# Substitutions in a nanobody directed at a Lewinella polyketide cyclase

The nanobody covered a largely helical surface on a polyketide cyclase from an unclassified Lewinella, together with a neighboring proline-containing loop and short stretches of strand. All structures and binding effects described here were computed, not measured.

Target sequence: MKKHITTTNPISAPASEVWANLRTGEGVDKWLPPVTACRVEGNRRYCEAGEARLEETIEESNDEAMTFRYSIQKQDMMPVIDIEGTMRVEAVDANNCLLHWDVDFGVESEELFAQLEPNIKGMYAAAAAGLGELALA

Starting binder sequence: QVQLVESGGGLVQAGGSLRLSCTASGRVSKPRKAAWFRQAPGKEREFLATVLGKSGVTYYMDSVKGRFTISRDKGKNTVYLQMDSLKPEDTAVYYCTAVVLGPDPESYWGQGTQVTVSS

A model of the two together, with the target as the first chain:
């Protein structure tokens, strides 16, 4: 069954500095909690989370909208499929922004989704904190 | 080169507690984040918890949330995993890892420490 998660997390850093760390798709391991390695080759992104592997496609990086879209063709971290994500940075003021992170995926059951949803939201909140730290470094 | 050394593993009864330590040696810049993984017999390593280097923000997998606490020692290159309310299914080799920022950021892994929880 297809599910959608919408998150919004505040970041105490300028929107442009947060976006600078997102726009290329590189460096995910610097801010996303489970990821331990990340490399980009063209429009393909390859991440590791311990022994788990993620293979992704960078679908869009729009500097004017500060919007980054990706899809995941292969991953063995979570029991989900057909992952598509959208990250958008929205300025609030000169030193603060919002990270909007939406994800769509297939999952086998409502029970499994109920177990995964809080974990995913928590991971995205921690990732937003990591991006803020990186943006201010 | 950074070396990570885990310690504090051992045998404990179900319901008990252990505190694992992960100490970095060698030349160490400030790690960006540190994490604990574990590998149970016949399974692949799984992520447990992370702590960010500057903010101290933490993130836990649901299987250990509320029972395990990751933390850092201020002014030292040591990361801890406090494990409470241990269950037999927590039996595993526990590994620490760190990501160090630089031109080519790399993950570093310890050699692991055995934790065995008896019923």
């Amino acid at each position: 069954m297809k599910k959608h998660i919408t998150t919004t997390n505040p970041i105490s850093a300028p929107a442009s500095e947060v976006w600078a760390n997102l726009r290329t798709g590189e460096g995910v391991d610097k801010w996303l909690p489970p990821v331990t390695a990340c490399r980009v080759e063209g429009n393909r992104r390859y991440c590791e989370a311990g022994e788990a592997r993620l293979e992704e496609t960078i679908e869009e990086s729009n500097d004017e909208a500060m919007t980054f879209r990706y899809s995941i063709q292969k991953q063995d971290m979570m029991p989900v499929i057909d992952i598509e994500g959208t990250m958008r940075v929205e300025a609030v003021d000169a030193n603060n922004c919002l990270l909007h992170w939406d994800v769509d995926f297939g999952v086998e059951s409502e029970e499994l989704f109920a177990q995964l949803e809080p974990n995913i939201k928590g991971m995205y909140a921690a990732a937003a904190a990591g991006l803020g730290e990186l943006a201010l470094a | 080169q950074v070396q990570l050394v885990e310690s504090g593993g051992g045998l404990v009864q179900a319901g008990g507690s252990l505190r694992l330590s992960c100490t970095a040696s060698g030349r160490v810049s400030k790690p960006r984040k540190a994490a604990w993984f574990r590998q149970a017999p016949g399974k692949e390593r799984e992520f447990l918890a992370t702590v960010l280097g500057k903010s101290g923000v933490t993130y836990y997998m649901d299987s250990v949330k509320g029972r395990f606490t990751i933390s850092r020692d201020k002014g030292k290159n040591t990361v801890y995993l406090q494990m409470d309310s241990l269950k037999p299914e927590d039996t595993a080799v526990y590994y620490c890892t760190a990501v160090v920022l630089g031109p080519d950021p790399e993950s570093y892994w310890g050699q692991g420490t055995q934790v065995t929880v008896s019923s």

Residues are numbered sequentially along each chain, without an antibody numbering scheme. Each step altered the parent, meaning the best design up to that point, and was compared with it.

## V to T at position 99 and S to R at position 107

In the binder's CDR3, V99 grazed target D29, while S107 rested on target T36 and hydrogen-bonded to its backbone. For binding, the pair was predicted to be detrimental. No reliable pose emerged, and neither substitution could be blamed individually.

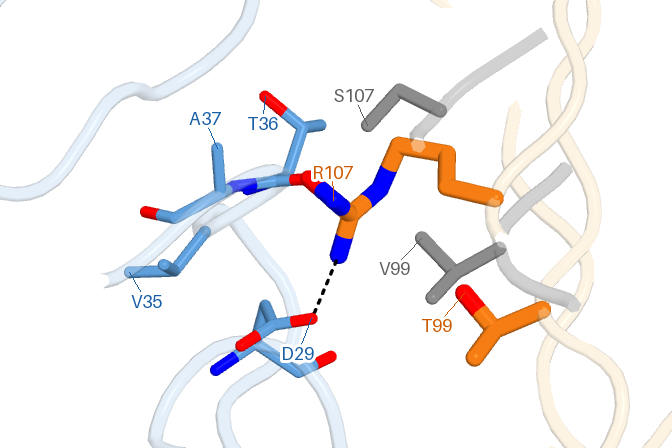
Substitutions at positions 99 (V to T) and 107 (S to R) near target D29 and T36, with old side chains gray, new ones orange and target residues blue. Each close-up shows one of several predicted models, with close polar atoms joined by dashes; a bond that most other predictions lack is treated as absent in the text.

## S to F at position 107

Binder S107, the hydrogen-bonding partner of target T36, was next replaced alone. The modelled interaction suffered greatly. The binder could not be placed with confidence; perhaps this parent depended on the serine's bond or could not accommodate a ring.

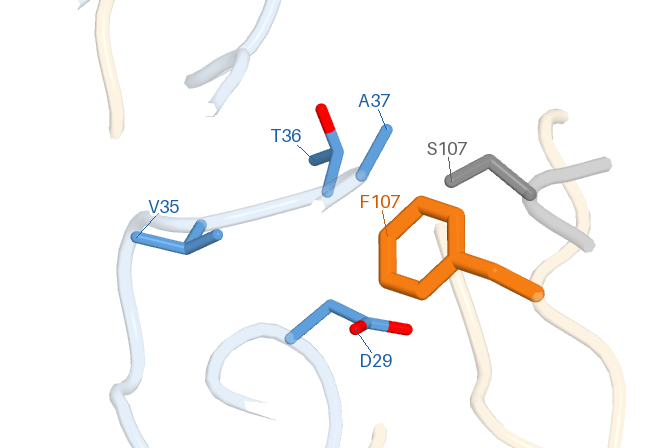
S to F at position 107, beside target D29, V35 and T36.

## V to L at position 99

Binder V99 only brushed target D29. Leucine appeared beneficial to predicted binding, and this variant became the parent. The longer side chain lay against target K30, probably reaching nonpolar surface beyond valine's range.

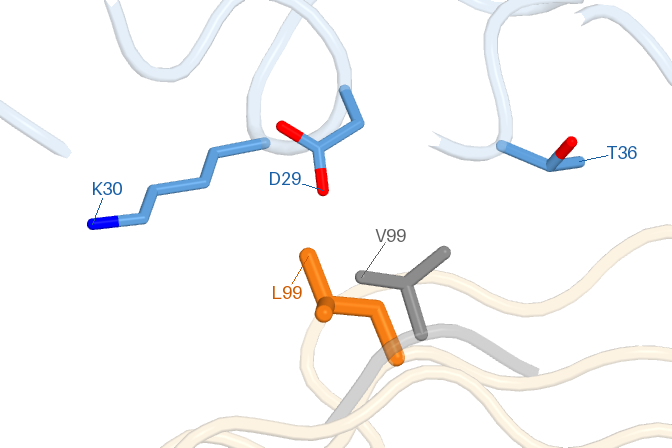
V to L at position 99, with target D29, K30 and T36.

## L to F at position 52

In CDR2, binder L52 rested on target G130. The variant was predicted to associate far more readily than the parent and replaced it. F52 kept that contact and added target W31, P33 and A126, while binder T50 gained a hydrogen bond to the P33 backbone. The broad ring likely filled space between the target's loop and helix, where glycine and alanine leave room.

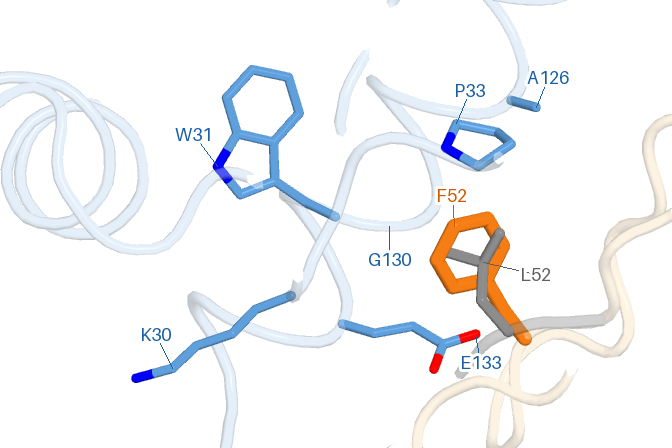
L to F at position 52, among target W31, P33, A126 and G130.

## K to G at position 54 and S to F at position 107

Binder K54 lay against target E133 and bonded to it through its own backbone. S107 by now made only glancing contact with target D29 and T36. For binding, the pair was computed to be beneficial, and both were kept.

G54 retained the backbone bond, F107 settled against D29 and T36, and binder D62 traded its hydrogen bond to target N119 for packing. The same phenylalanine had fared very poorly earlier, so its effect evidently depended on context, although the credit here could not be divided.

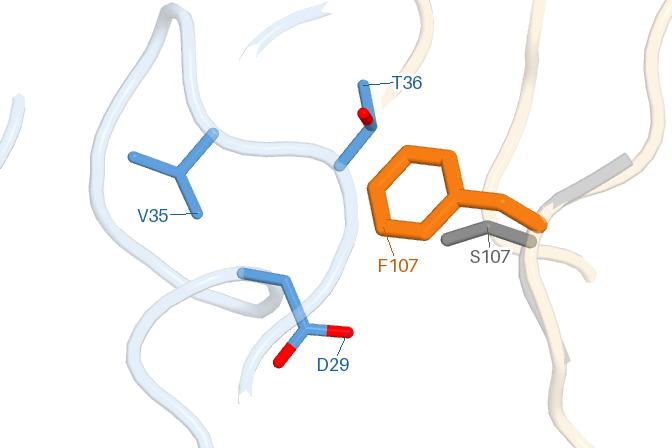
S to F at position 107, shown with target D29, V35 and T36.

## R to M at position 32

In this parent, R32 of CDR1 lightly touched target E133, L134 and A137. The predicted interaction was essentially unaffected, so arginine stayed. M32 packed against target K30, G130, E133 and L134, and this added contact may merely have offset the loss of a positive charge near E133.

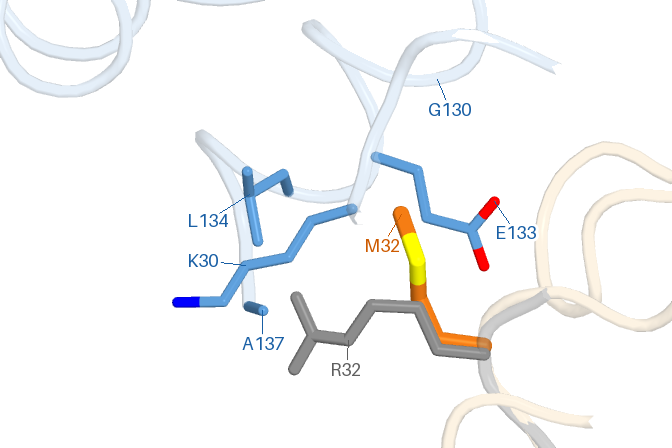
R to M at position 32, near target K30, G130, E133 and L134.

## G to R at position 56 and V to I at position 57

In CDR2, G56 skimmed target E133 and V57 sat on target A126 and A129. The pair appeared strongly detrimental to predicted binding. R56 found no lasting partner and I57 touched the same alanines, so the contacts did not explain the decline.

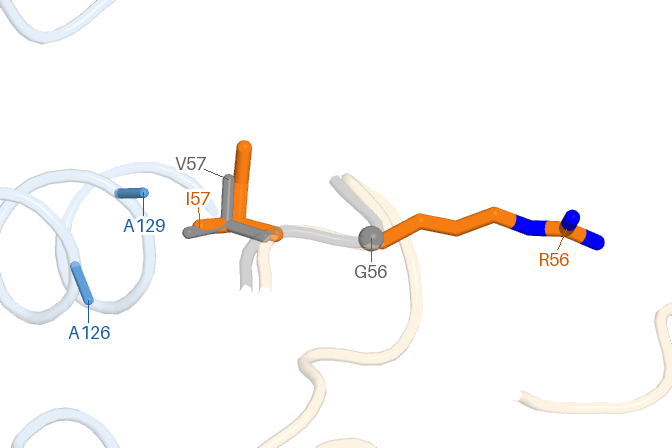
G to R at position 56 and V to I at position 57, with target A126 and A129.

## K to P at position 33 and L to T at position 99

K33 of CDR1 hydrogen-bonded to the backbone of target D29, L32, P33 and V35 and leaned on P33; binder L99 lay against target K30. The variant was predicted to associate far less readily than the parent. Its pose changed, leaving the proline without steady contact and T99 just reaching target M77. Proline cannot donate hydrogen bonds, a plausible cause, though the leucine was lost too.

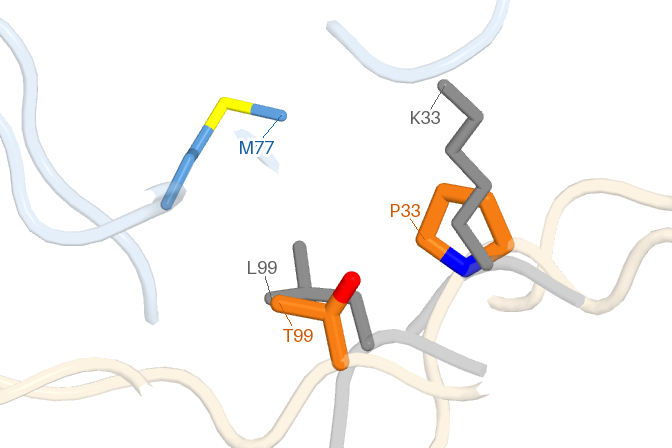
K to P at position 33 and L to T at position 99, with target M77 and the old binder overlaid on the new pose.

## G to K at position 56 and F to I at position 107

Binder G56 grazed target E133, and F107 covered target D29 and T36. For binding, the pair was predicted to be neutral and was not kept. K56 remained peripheral, and I107 held only T36. New hydrogen bonds from binder G53 to target E133 and binder D62 to target N119 may have compensated.

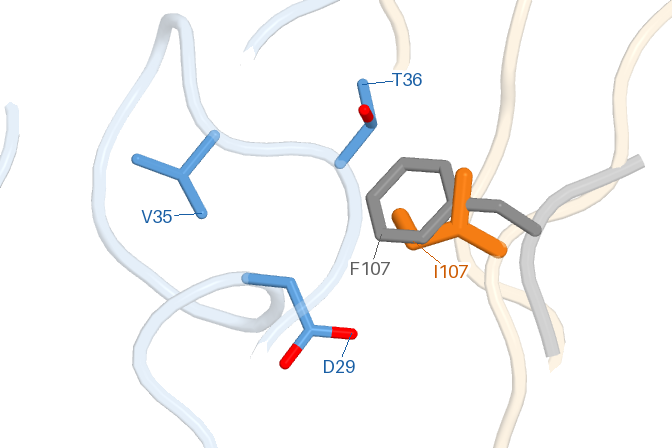
F to I at position 107, beside target D29, V35 and T36.

## G to Q at position 53

G53 of CDR2 made slight contact with target E133. The modelled interaction was about the same, and the parent stood. Glutamine also only brushed E133, suggesting that it added little to the interface.

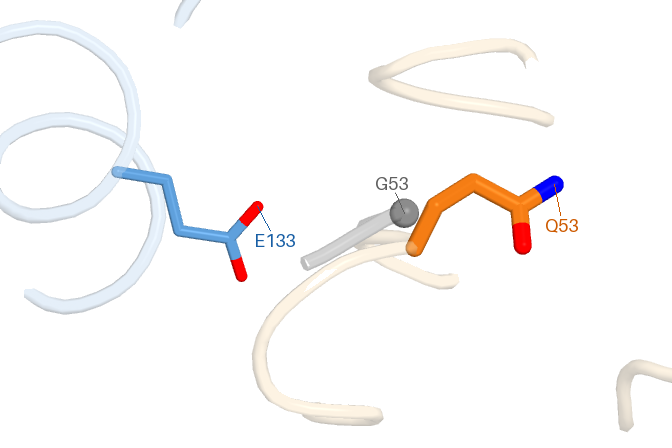
G to Q at position 53, near target E133.

## F to Y at position 52

Binder F52 nestled among target W31, P33, A126 and G130. Tyrosine appeared inconsequential for predicted binding and was not adopted. It preserved those contacts and hydrogen-bonded to the W31 backbone, perhaps just repaying the cost of removing its hydroxyl from water.

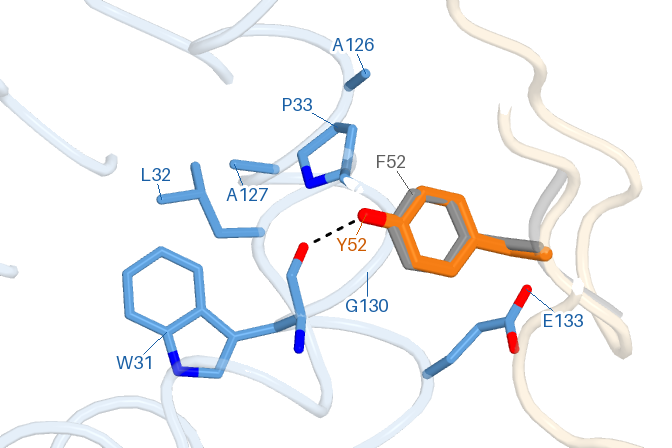
F to Y at position 52, among target W31, P33, A126 and G130.

## G to R at position 54

Binder G54 bonded to target E133 through its backbone. The variant was predicted to associate about as readily as the parent, which was retained. R54 kept the bond and added packing on target E133 and L136, suggesting that the backbone mattered more here than the side chain.

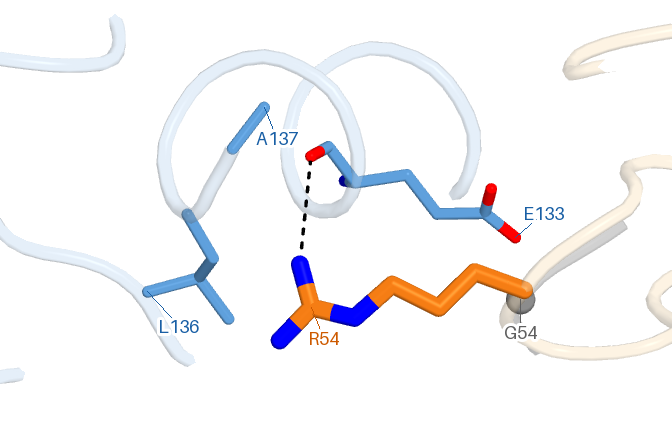
G to R at position 54, with target E133, L136 and A137.

## P to I at position 31 and G to W at position 53

P31 of CDR1 had no persistent target contact, and binder G53 skimmed target E133. For binding, the pair was computed to be beneficial, giving a new parent. I31 still had no steady partner, W53 only grazed E133, and binder K33 lost its packing on target P33. These contacts did not account for the gain; altered loop shape was one possibility.

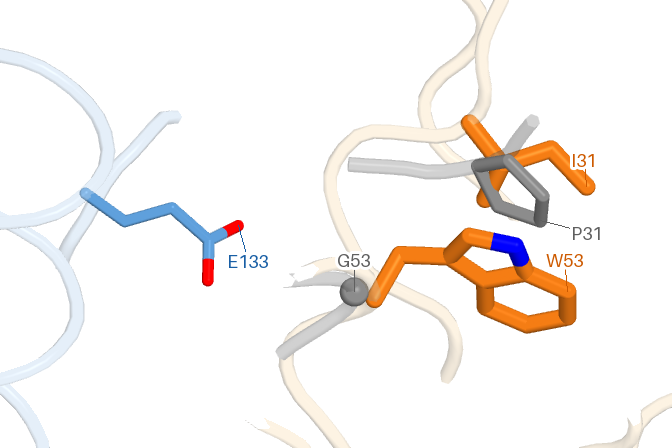
P to I at position 31 and G to W at position 53, with target E133.

## K to T at position 33

Binder K33 donated hydrogen bonds to the backbone of target D29, L32, P33 and V35. The predicted interaction suffered severely, and no dependable pose was found. Threonine, like proline, lacks lysine's reach and charged amino group, which were probably needed to engage these backbone carbonyls.

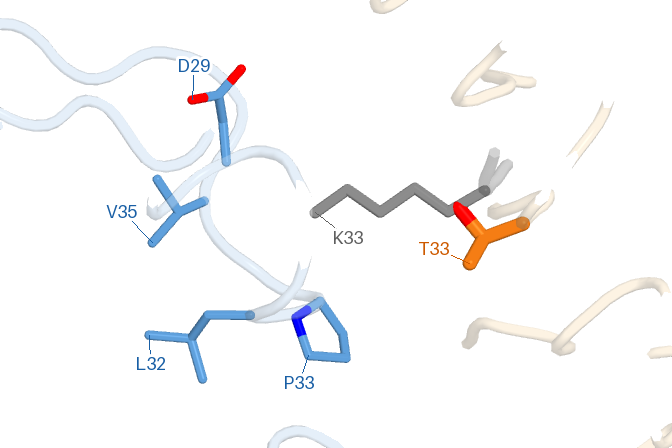
K to T at position 33, beside target D29, L32, P33 and V35.

## F to M at position 52 and Y to G at position 59

Binder F52 contacted target W31, P33 and G130. Y59, also in CDR2, lay on target P33, G122 and M123 and hydrogen-bonded to target N119. The pair appeared highly detrimental to predicted binding. The pose became uncertain, presumably because both rings around P33 were gone, though their separate contributions were unresolved.

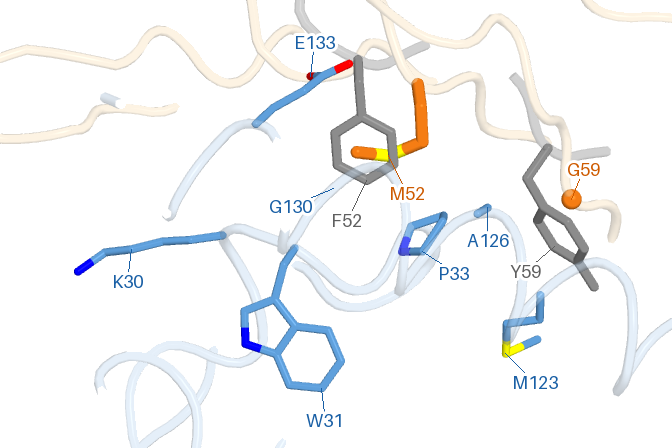
F to M at position 52 and Y to G at position 59, with target W31, P33, M123 and G130.

## S to H at position 55 and Y to A at position 59

Binder S55 hydrogen-bonded to target E133 through backbone and side chain, while Y59 spanned target P33, N119, G122 and M123. The variant was predicted to associate less readily than the parent. H55 preserved the bonds, but A59 kept only P33, although binder F47 gained contact with M123. Loss of the tyrosine was the likelier cause, but was not tested alone.

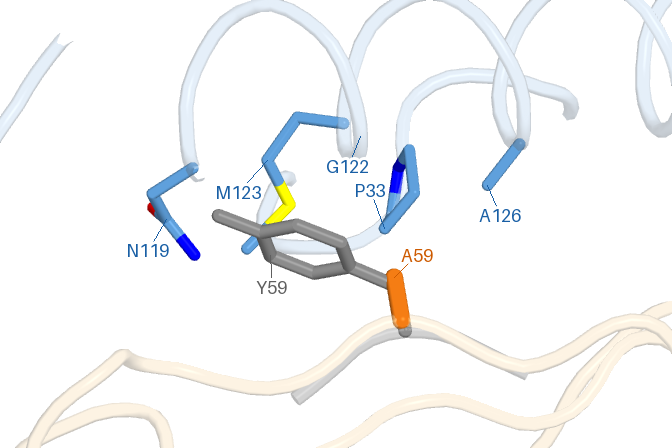
Y to A at position 59, with target P33, N119, G122 and M123.

## The resulting design

The best design carried I31, F52, W53, G54, L99 and F107. It had a confidently modelled interface and was predicted to bind far better than the starting nanobody.

Final binder sequence: QVQLVESGGGLVQAGGSLRLSCTASGRVSKIRKAAWFRQAPGKEREFLATVFWGSGVTYYMDSVKGRFTISRDKGKNTVYLQMDSLKPEDTAVYYCTALVLGPDPEFYWGQGTQVTVSS

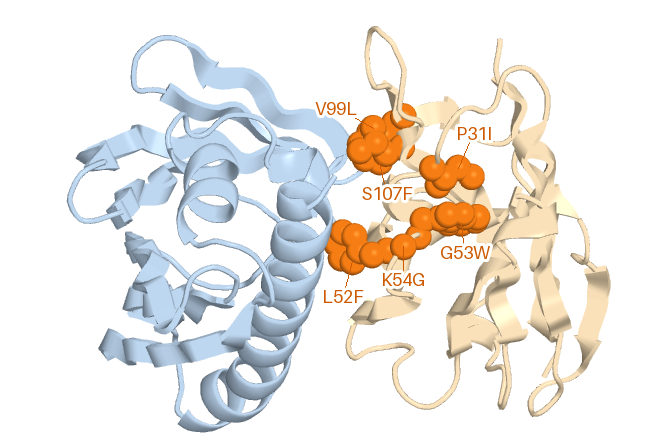
The final complex, with the target pale blue, the binder pale orange and side chains that differ from the start as orange spheres.

## What the predictions favored

The predictions favored lysine at binder position 33, bonded to the target backbone at D29, L32, P33 and V35. They favored an aromatic ring at 52, either phenylalanine or tyrosine, between target W31, P33 and G130, and leucine at 99 against target K30. Tyrosine at 59, linking target P33 to the helix around N119, appeared worth preserving. Framework residues F37, R45, F47 and W109 also supported the interface but were never varied.

Binder positions 32, 53 and 54, near target E133, tolerated varied side chains. A hydrophobic residue suited 107 only in later parents. The predictions argued against shortening K33, stripping the ring from Y59 or combining R56 with I57, and extra contacts alone did not reliably improve a design.